Designing a Minibinder for an Asp23/Gls24 Family Protein

A protein surface that mixes aromatic rings, exposed backbone and acidic side chains poses a problem of competing chemistry. Rings can be covered with nonpolar groups, but backbone amides and carboxylates give up water at a cost unless they find polar partners. Such a surface appears on our target, an Asp23/Gls24 family envelope stress response protein from Coriobacteriales, and the starting design is a helical minibinder of 94 residues.

Target sequence: MADDIQIDGFSISNNVLASIVTVAAEKVDGVAYVNGHNVATSLITMFTARPTVTDDTVTCEVMDGKLDITLPVAVFFGFTFPEVAEDIREAVCEAIETQVGVGVNAVNIRIDDLIFPKE

Starting binder sequence: SPVRKKLTKEERDILFKFLKKNPKIRKEVEFINYMMIKMETFEEARIAYILSVRLIESVKDPEAKEIIKIYLEANFEFAVVQLLKKHGFKVPNQ

Here is the predicted structure of the unmutated complex.
Amino acid sequence: MADDIQIDGFSISNNVLASIVTVAAEKVDGVAYVNGHNVATSLITMFTARPTVTDDTVTCEVMDGKLDITLPVAVFFGFTFPEVAEDIREAVCEAIETQVGVGVNAVNIRIDDLIFPKE
Amino acid sequence: SPVRKKLTKEERDILFKFLKKNPKIRKEVEFINYMMIKMETFEEARIAYILSVRLIESVKDPEAKEIIKIYLEANFEFAVVQLLKKHGFKVPNQ
Repeated sequence: MADDIQIDGFSISNNVLASIVTVAAEKVDGVAYVNGHNVATSLITMFTARPTVTDDTVTCEVMDGKLDITLPVAVFFGFTFPEVAEDIREAVCEAIETQVGVGVNAVNIRIDDLIFPKE
Repeated sequence: SPVRKKLTKEERDILFKFLKKNPKIRKEVEFINYMMIKMETFEEARIAYILSVRLIESVKDPEAKEIIKIYLEANFEFAVVQLLKKHGFKVPNQ
């Protein structure tokens, strides 16, 4: 069973929240992809005793009945990082409030990769 | 004065047309932005800043120069905040 998040007496799958967030973010101009949870990478990091590449995946935490969301993303060259980050935050907040019905306290965007489109 | 954070569609089109005509400058902009994303130390941030300033100064076309300046400055500010977070500093959400 995937870890669930408790909000106002409801239990919501972390995987469902991550999927909603990912779909919303990937519709934003300038976003190449949102990093997903990589189980194999996590196991390799654990067994090799290397510094964890922490937050490779979407995370959602509850703070005072609202969500704190962290998204690692890859962006296309030519879009400014703050523009893409603000657009992602707006899209994610709208999606969570509309589809889940809870407030969002923070959306923290981490840009981990830059994708150069072919000409 | 505050740093601009966005390019318009027209400015983005101008940027791409300029970089297509100037592949050496394109490679330099690409490298600097990649460095901003991957930097782990504040010395690397200092290097990225210096390279940005030098590149902007080297661009002769005044319109392209201004657009590249906006692009690099906006990305550098974001990248420095991201670097601070990697080192455990408390920073505003972005």

All structures here are models, and every effect on binding is predicted from them rather than measured.

The site centers on a target loop running from Phe77 to Thr80, the helix that begins at Phe81, and a strand carrying Ile111 and Leu114, followed by a loop bearing Phe116. The binder meets it with its N-terminal loop and its first, second and fourth helices. Each round makes one or more swaps in the binder and compares the result with the current lead, which is initially the starting design.

Round 1 makes the swap Phe78Leu in the binder's fourth helix, and predicted affinity decreases sharply. The phenylalanine ring lies across the target's Phe81, Pro82, Ala85 and Ile111, whereas leucine reaches only Phe81 and Pro82. Other contacts shift too, including loss of the salt bridge from binder Arg12 to target Glu83. Leucine is probably too small to span the patch between the target's helix and strand. The swap is discarded.

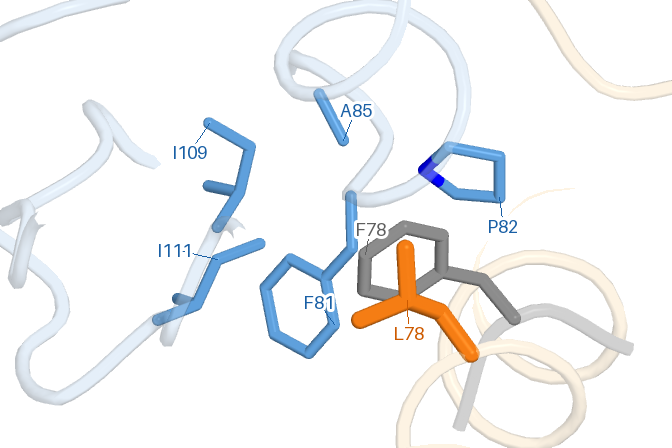
Phe78Leu beside target Phe81, Pro82, Ala85, Ile109 and Ile111, with the old side chain in gray, the new one in orange and target residues in blue. Throughout, dashed lines are the polar contacts of just the one model drawn; the description keeps to bonds found in a majority of the models.

In round 2, Asn33Leu in the second helix increases predicted affinity. Asparagine only grazes the target's Phe77, Phe81 and Leu114, while leucine settles against Phe77 and Leu114. An amide is a poor companion for these nonpolar groups, and a hydrocarbon of similar size likely buries them more effectively. This design becomes the current lead.

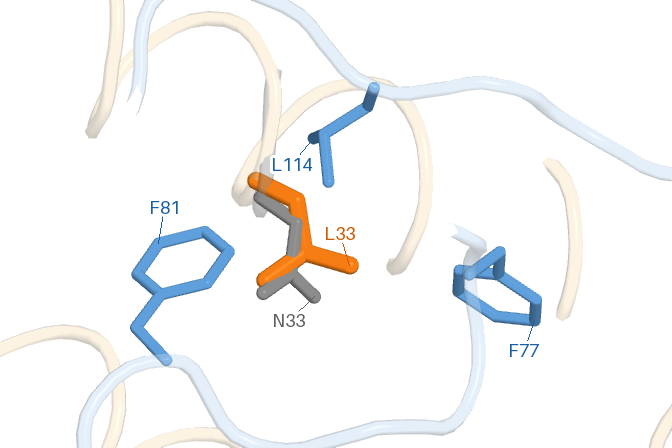
Asn33Leu with target Phe77, Phe81 and Leu114.

Round 3 tries Ile37Leu, one turn farther along, and predicted affinity is about the same. Both isomers contact the target's Phe81, Ile111, Asp113 and Leu114, so the position seems to accept either shape. The hydrogen bond from binder Lys38 to the backbone of target Asp112 disappears without evident cost. Ile37 stays.

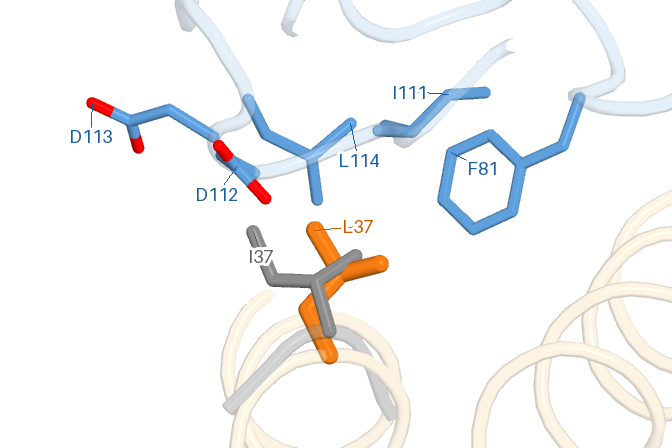
Ile37Leu with target Phe81, Ile111, Asp112, Asp113 and Leu114.

With Asn75Leu in round 4, predicted affinity decreases greatly. Asn75, in the fourth helix, rests against the target's Phe81 and hydrogen bonds to its backbone. The leucine variant cannot be placed reliably on the target, so its contacts are unknown. A leucine side chain cannot make that hydrogen bond, which is a plausible cause, and Asn75 is retained.

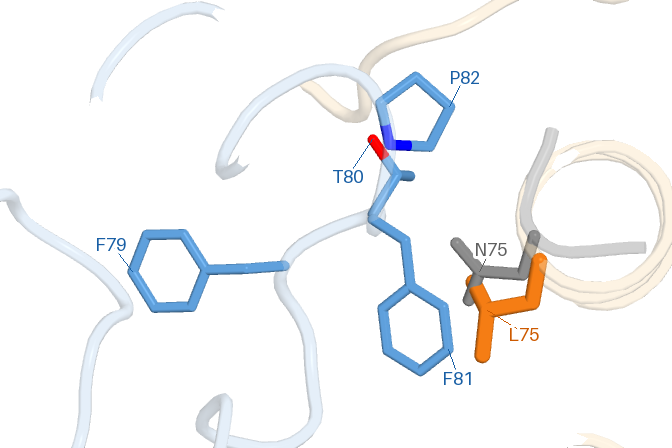
Asn75Leu with target Phe79, Thr80, Phe81 and Pro82.

Round 5 introduces Tyr71Arg in the same helix, and the decrease in predicted affinity is large. Tyrosine lies along the target loop from Phe77 through Thr80 and hydrogen bonds to the backbone of Gly78. Arginine finds a backbone bond of its own, to target Phe77, but touches only that residue. A hydrogen bond apparently cannot substitute for the broad coverage of the ring. The current lead keeps Tyr71.

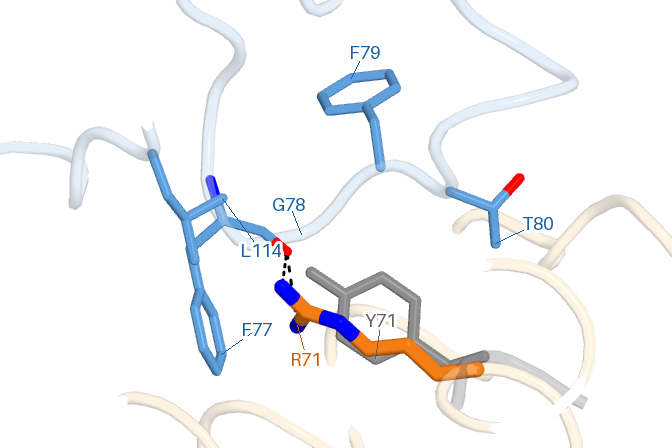
Tyr71Arg with target Phe77, Gly78, Phe79, Thr80 and Leu114.

Arg26Gln, in round 6, leaves predicted affinity essentially unchanged. From the second helix, arginine forms a salt bridge with the target's Glu119 and a hydrogen bond to the backbone of Pro117. Glutamine makes no lasting contact, although binder Tyr34 and Ile37 pick up some packing. Ion pairs at the edge of an interface compete with water, which may explain why this one is dispensable. The swap is not adopted.

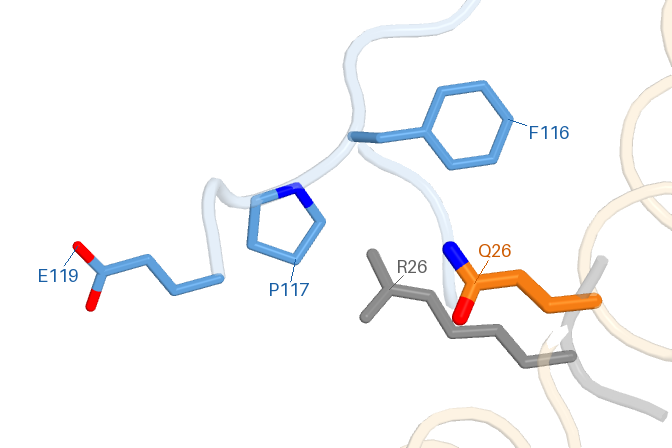
Arg26Gln with target Phe116, Pro117 and Glu119.

Round 7 brings Leu19Val to the first helix, and predicted affinity increases. Both side chains touch the target's Phe77, so the local contact does not explain the gain. Elsewhere, binder Arg12 gains a hydrogen bond to the backbone of target Gly78, and binder Tyr34 gains one to target Asp113. Perhaps the shorter side chain lets the proteins settle together differently. The Val19 design is now the current lead.

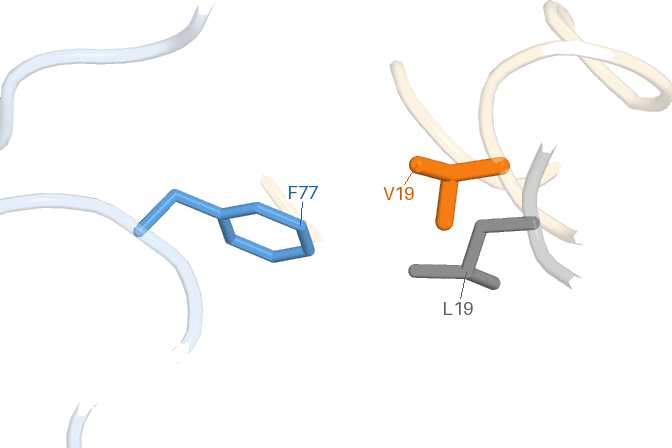
Leu19Val with target Phe77.

Round 8 combines Lys6Arg, Phe16Tyr and Arg26Met, and predicted affinity increases. In the N-terminal loop, Lys6 simply leans on the target's Glu83, whereas Arg6 forms salt bridges with Glu83, Glu86 and Asp87. Tyr16, in the first helix, preserves the ring's contact with target Phe77 and Gly78 and adds a hydrogen bond to the Phe77 backbone. Met26 exchanges arginine's bond to the backbone of target Pro117 for nonpolar contact with Phe77 and Phe116. Binder Arg12 and Gln82 lose their hydrogen bonds to the target backbone. Each swap is chemically reasonable, but none can be credited separately, and all three pass into the current lead.

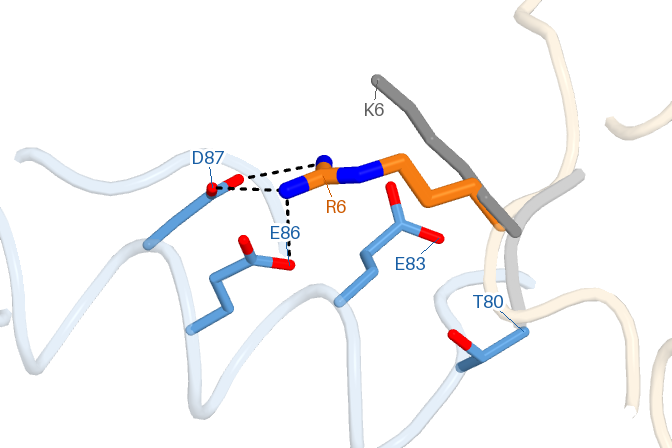
Lys6Arg with target Thr80, Glu83, Glu86 and Asp87.

In round 9, Arg12Lys in the first helix has little effect on predicted affinity. Lysine lies against the target's Gly78 and Phe79, as arginine does, and adds a salt bridge to Glu83. Binder Tyr16, Val29 and Tyr71 each lose some contact with the target loop, possibly offsetting the new ion pair. Arg12 remains.

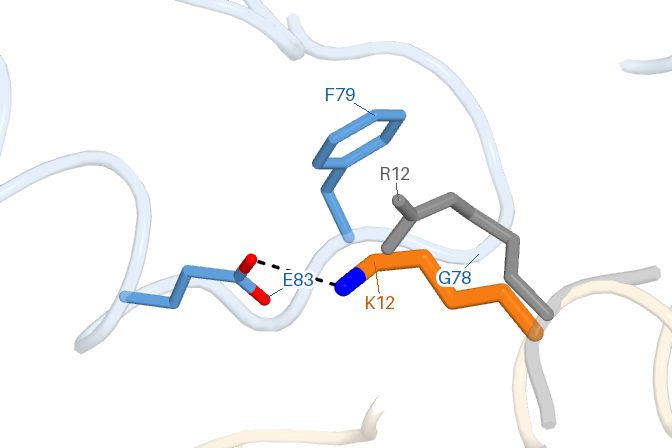
Arg12Lys with target Gly78, Phe79 and Glu83.

Predicted affinity holds steady when round 10 makes Leu7Met in the N-terminal loop. Leucine is only loosely in touch with the target here. Methionine contacts target Thr80, and its backbone hydrogen bonds to Glu83, but binder Arg6 loses its salt bridge to that same glutamate. One interaction seems to be traded for another, and Leu7 is kept.

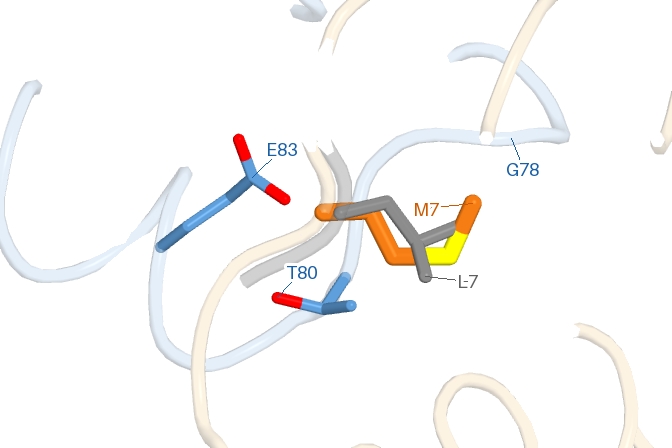
Leu7Met with target Gly78, Thr80 and Glu83, the old binder laid onto the new pose.

Round 11 tests Glu30Gln in the second helix, with no appreciable change in predicted affinity. Either side chain rests on the target's Phe116, suggesting that the contact depends more on their shared methylene groups than on charge. The current lead is unchanged.

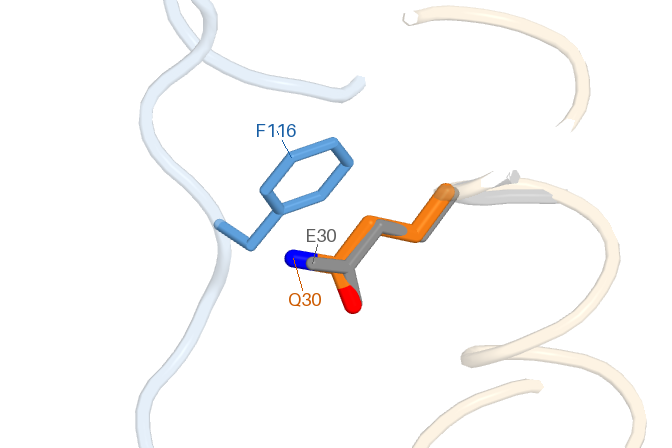
Glu30Gln with target Phe116.

Val19Thr follows in round 12, and predicted affinity stays level. Threonine has nearly the shape of valine and maintains the contact with target Phe77. Considered alongside Leu19Val, this suggests that a compact, branched side chain matters more here than a strictly nonpolar one. Val19 is carried forward.

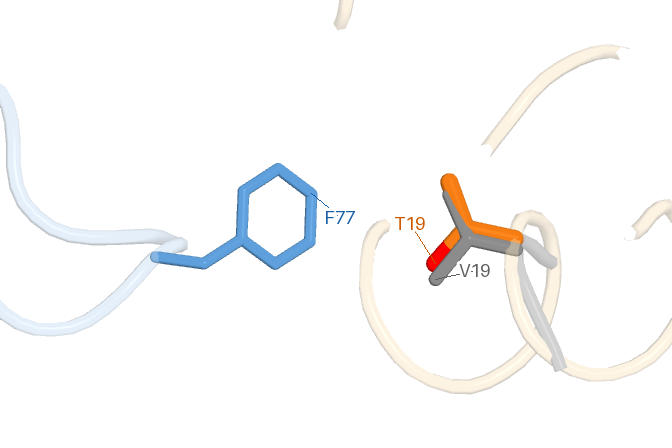
Val19Thr with target Phe77.

Round 13 makes Arg12Met, Val29Phe and Glu30Trp together, and predicted affinity decreases. Met12 keeps arginine's contacts with target Gly78 and Phe79, and Phe29, like valine, touches Phe77. Trp30 extends beyond target Phe116 to Phe77, Leu114 and Ile115. However, binder Met26 loses contact with Phe77, Leu33 with Phe116, and Arg6 with Glu86. The large adjacent rings may displace neighbors that already fit, though no single swap can be blamed. All three are dropped.

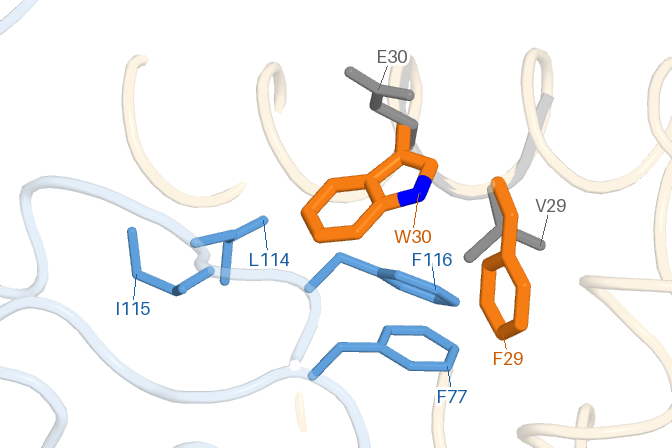
Glu30Trp and Val29Phe with target Phe77, Leu114, Ile115 and Phe116, the old binder laid onto the new pose.

In round 14, Glu30Arg leaves predicted affinity much as it was. Arginine also lies on the target's Phe116, while binder Met26 shifts from target Phe77 toward Pro117. Negative, neutral and positive side chains have now performed alike at position 30, supporting the inference that its charge matters little. Glu30 stays.

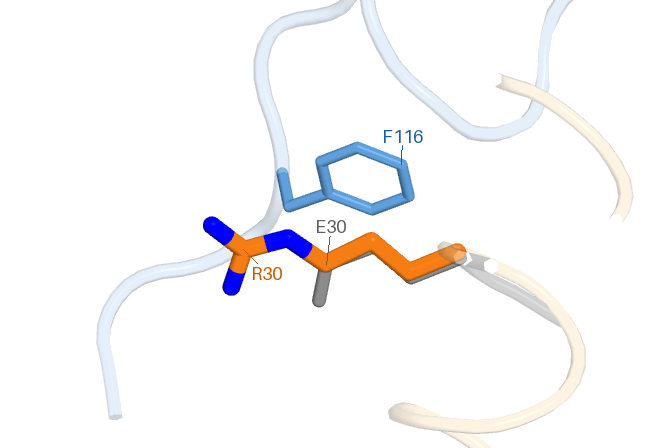
Glu30Arg with target Phe116.

Round 15 makes Phe78Trp, and predicted affinity is comparable to that of the current lead. Tryptophan covers the same target residues as phenylalanine: Phe81, Pro82, Ala85 and Ile111. Given the result with leucine, the patch appears to need a broad side chain but offers no reward for a second ring. The binder keeps Phe78.

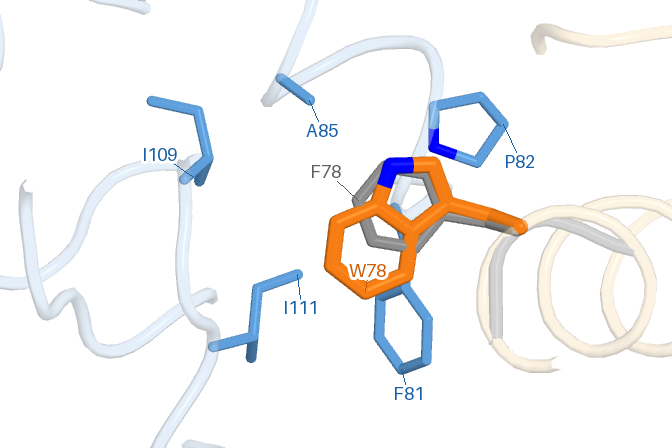
Phe78Trp with target Phe81, Pro82, Ala85, Ile109 and Ile111, the old binder laid onto the new pose.

Leu15Met, Glu30Asp and Asn75Trp enter together in round 16, and predicted affinity decreases steeply. Met15, in the first helix, preserves leucine's contact with target Phe77, but the shorter Asp30 no longer holds on to Phe116. Trp75 replaces the hydrogen bond to the target's Phe81 backbone with one to Phe79 and presses against Thr80, Phe81, Ile111 and Leu114. The whole binder shifts, and its Tyr16 loses the bond to the target's Phe77 backbone. Bulk at position 75 is a reasonable suspect, although the effects cannot be separated. None of these swaps is kept.

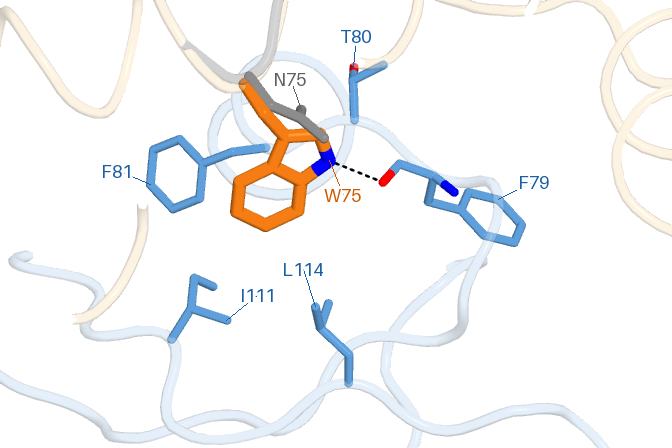
Asn75Trp with target Phe79, Thr80, Phe81, Ile111 and Leu114, the old binder laid onto the new pose.

Round 17 applies Asn75Leu to the current lead, which has changed since round 4, and predicted affinity decreases. This time the contacts can be read. Leucine touches the target's Thr80 and Phe81 but forms no hydrogen bond, and binder Tyr34 loses contact with target Leu114. Every replacement of Asn75 gives up the bond to the Phe81 backbone, so covering that polar group without a partner is a likely penalty. Asn75 remains.

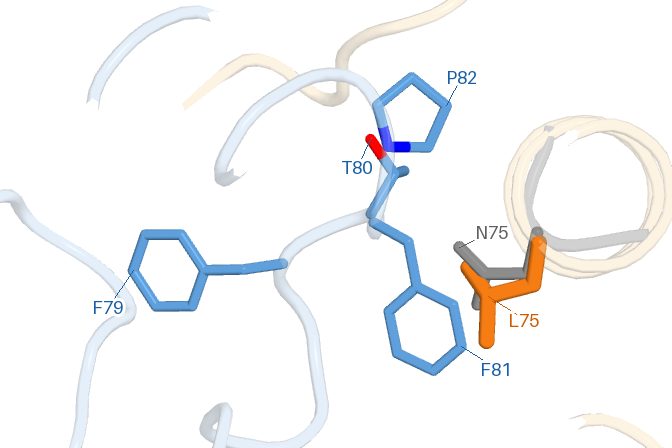
Asn75Leu with target Phe79, Thr80, Phe81 and Pro82.

Round 18 makes Asn93Thr near the binder's C terminus, and predicted affinity barely moves. Asparagine brushes the target's Arg89 and Asn105, and threonine brushes only Arg89. Such glancing contacts probably contribute little, and the swap is set aside.

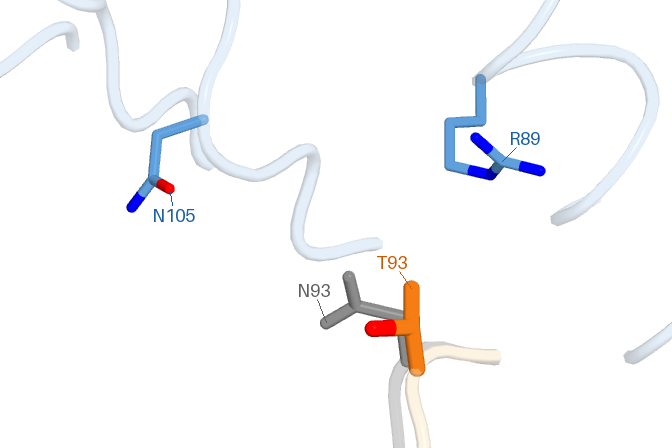
Asn93Thr with target Arg89 and Asn105.

With Asn93Asp in round 19, predicted affinity is again about the same. Although the target's Arg89 is nearby, aspartate forms no persistent contact, perhaps because a residue on an exposed tail is readily solvated. Asn93 is retained.

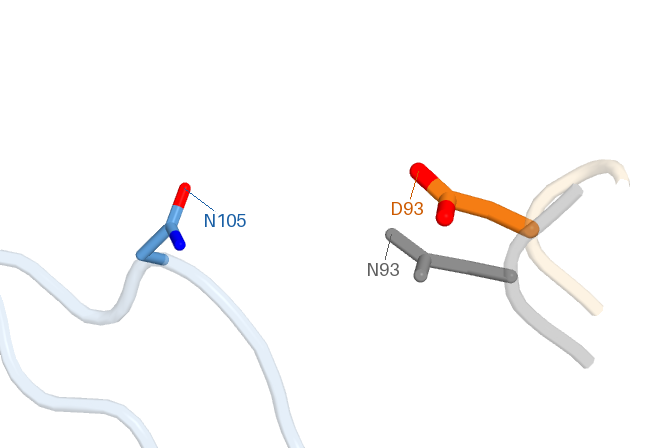
Asn93Asp with target Asn105.

The best design overall is the lead established in round 8, carrying Lys6Arg, Phe16Tyr, Leu19Val, Arg26Met and Asn33Leu. Its predicted affinity is far higher than that of the starting design, and its interface is modelled with confidence.

Final binder sequence: SPVRKRLTKEERDILYKFVKKNPKIMKEVEFILYMMIKMETFEEARIAYILSVRLIESVKDPEAKEIIKIYLEANFEFAVVQLLKKHGFKVPNQ

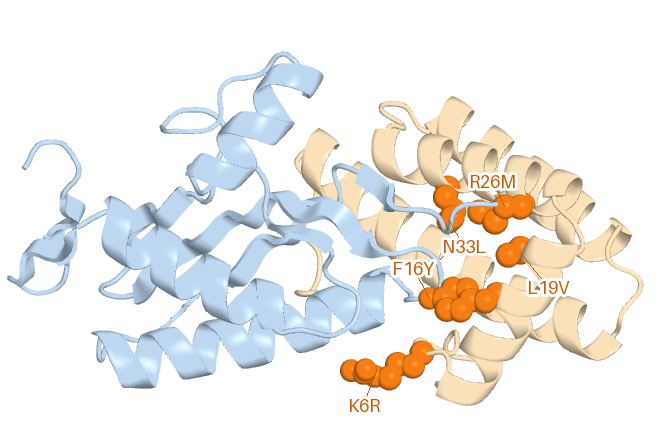
The final complex, with the target in pale blue, the binder in pale orange and side chains that differ from the start as orange spheres.

For this target, the predictions favor an interface built around the binder's fourth helix. Position 78 calls for an aromatic ring spanning the target's helix and strand, position 71 for a tyrosine along the Phe77 loop, and position 75 for an asparagine bonded to the target's Phe81 backbone. Beside this core, the models prefer leucine at binder position 33, accept isoleucine or leucine at 37, and favor compact valine or threonine at 19. Binder Arg6 facing the acidic helix, Tyr16 bonded to the loop backbone and Met26 against the phenylalanines are supported as a group. There is more latitude at binder positions 7 and 93, and in the charge at 30.

The changes the predictions disfavor are replacing the ring at 71 or 78 with a nonaromatic side chain, exchanging Asn75 for a hydrophobic residue and, less certainly, crowding positions 29 and 30 with large rings. In these models the target is best served by close-fitting nonpolar cover for its rings, with polar partners preserved where its backbone is exposed.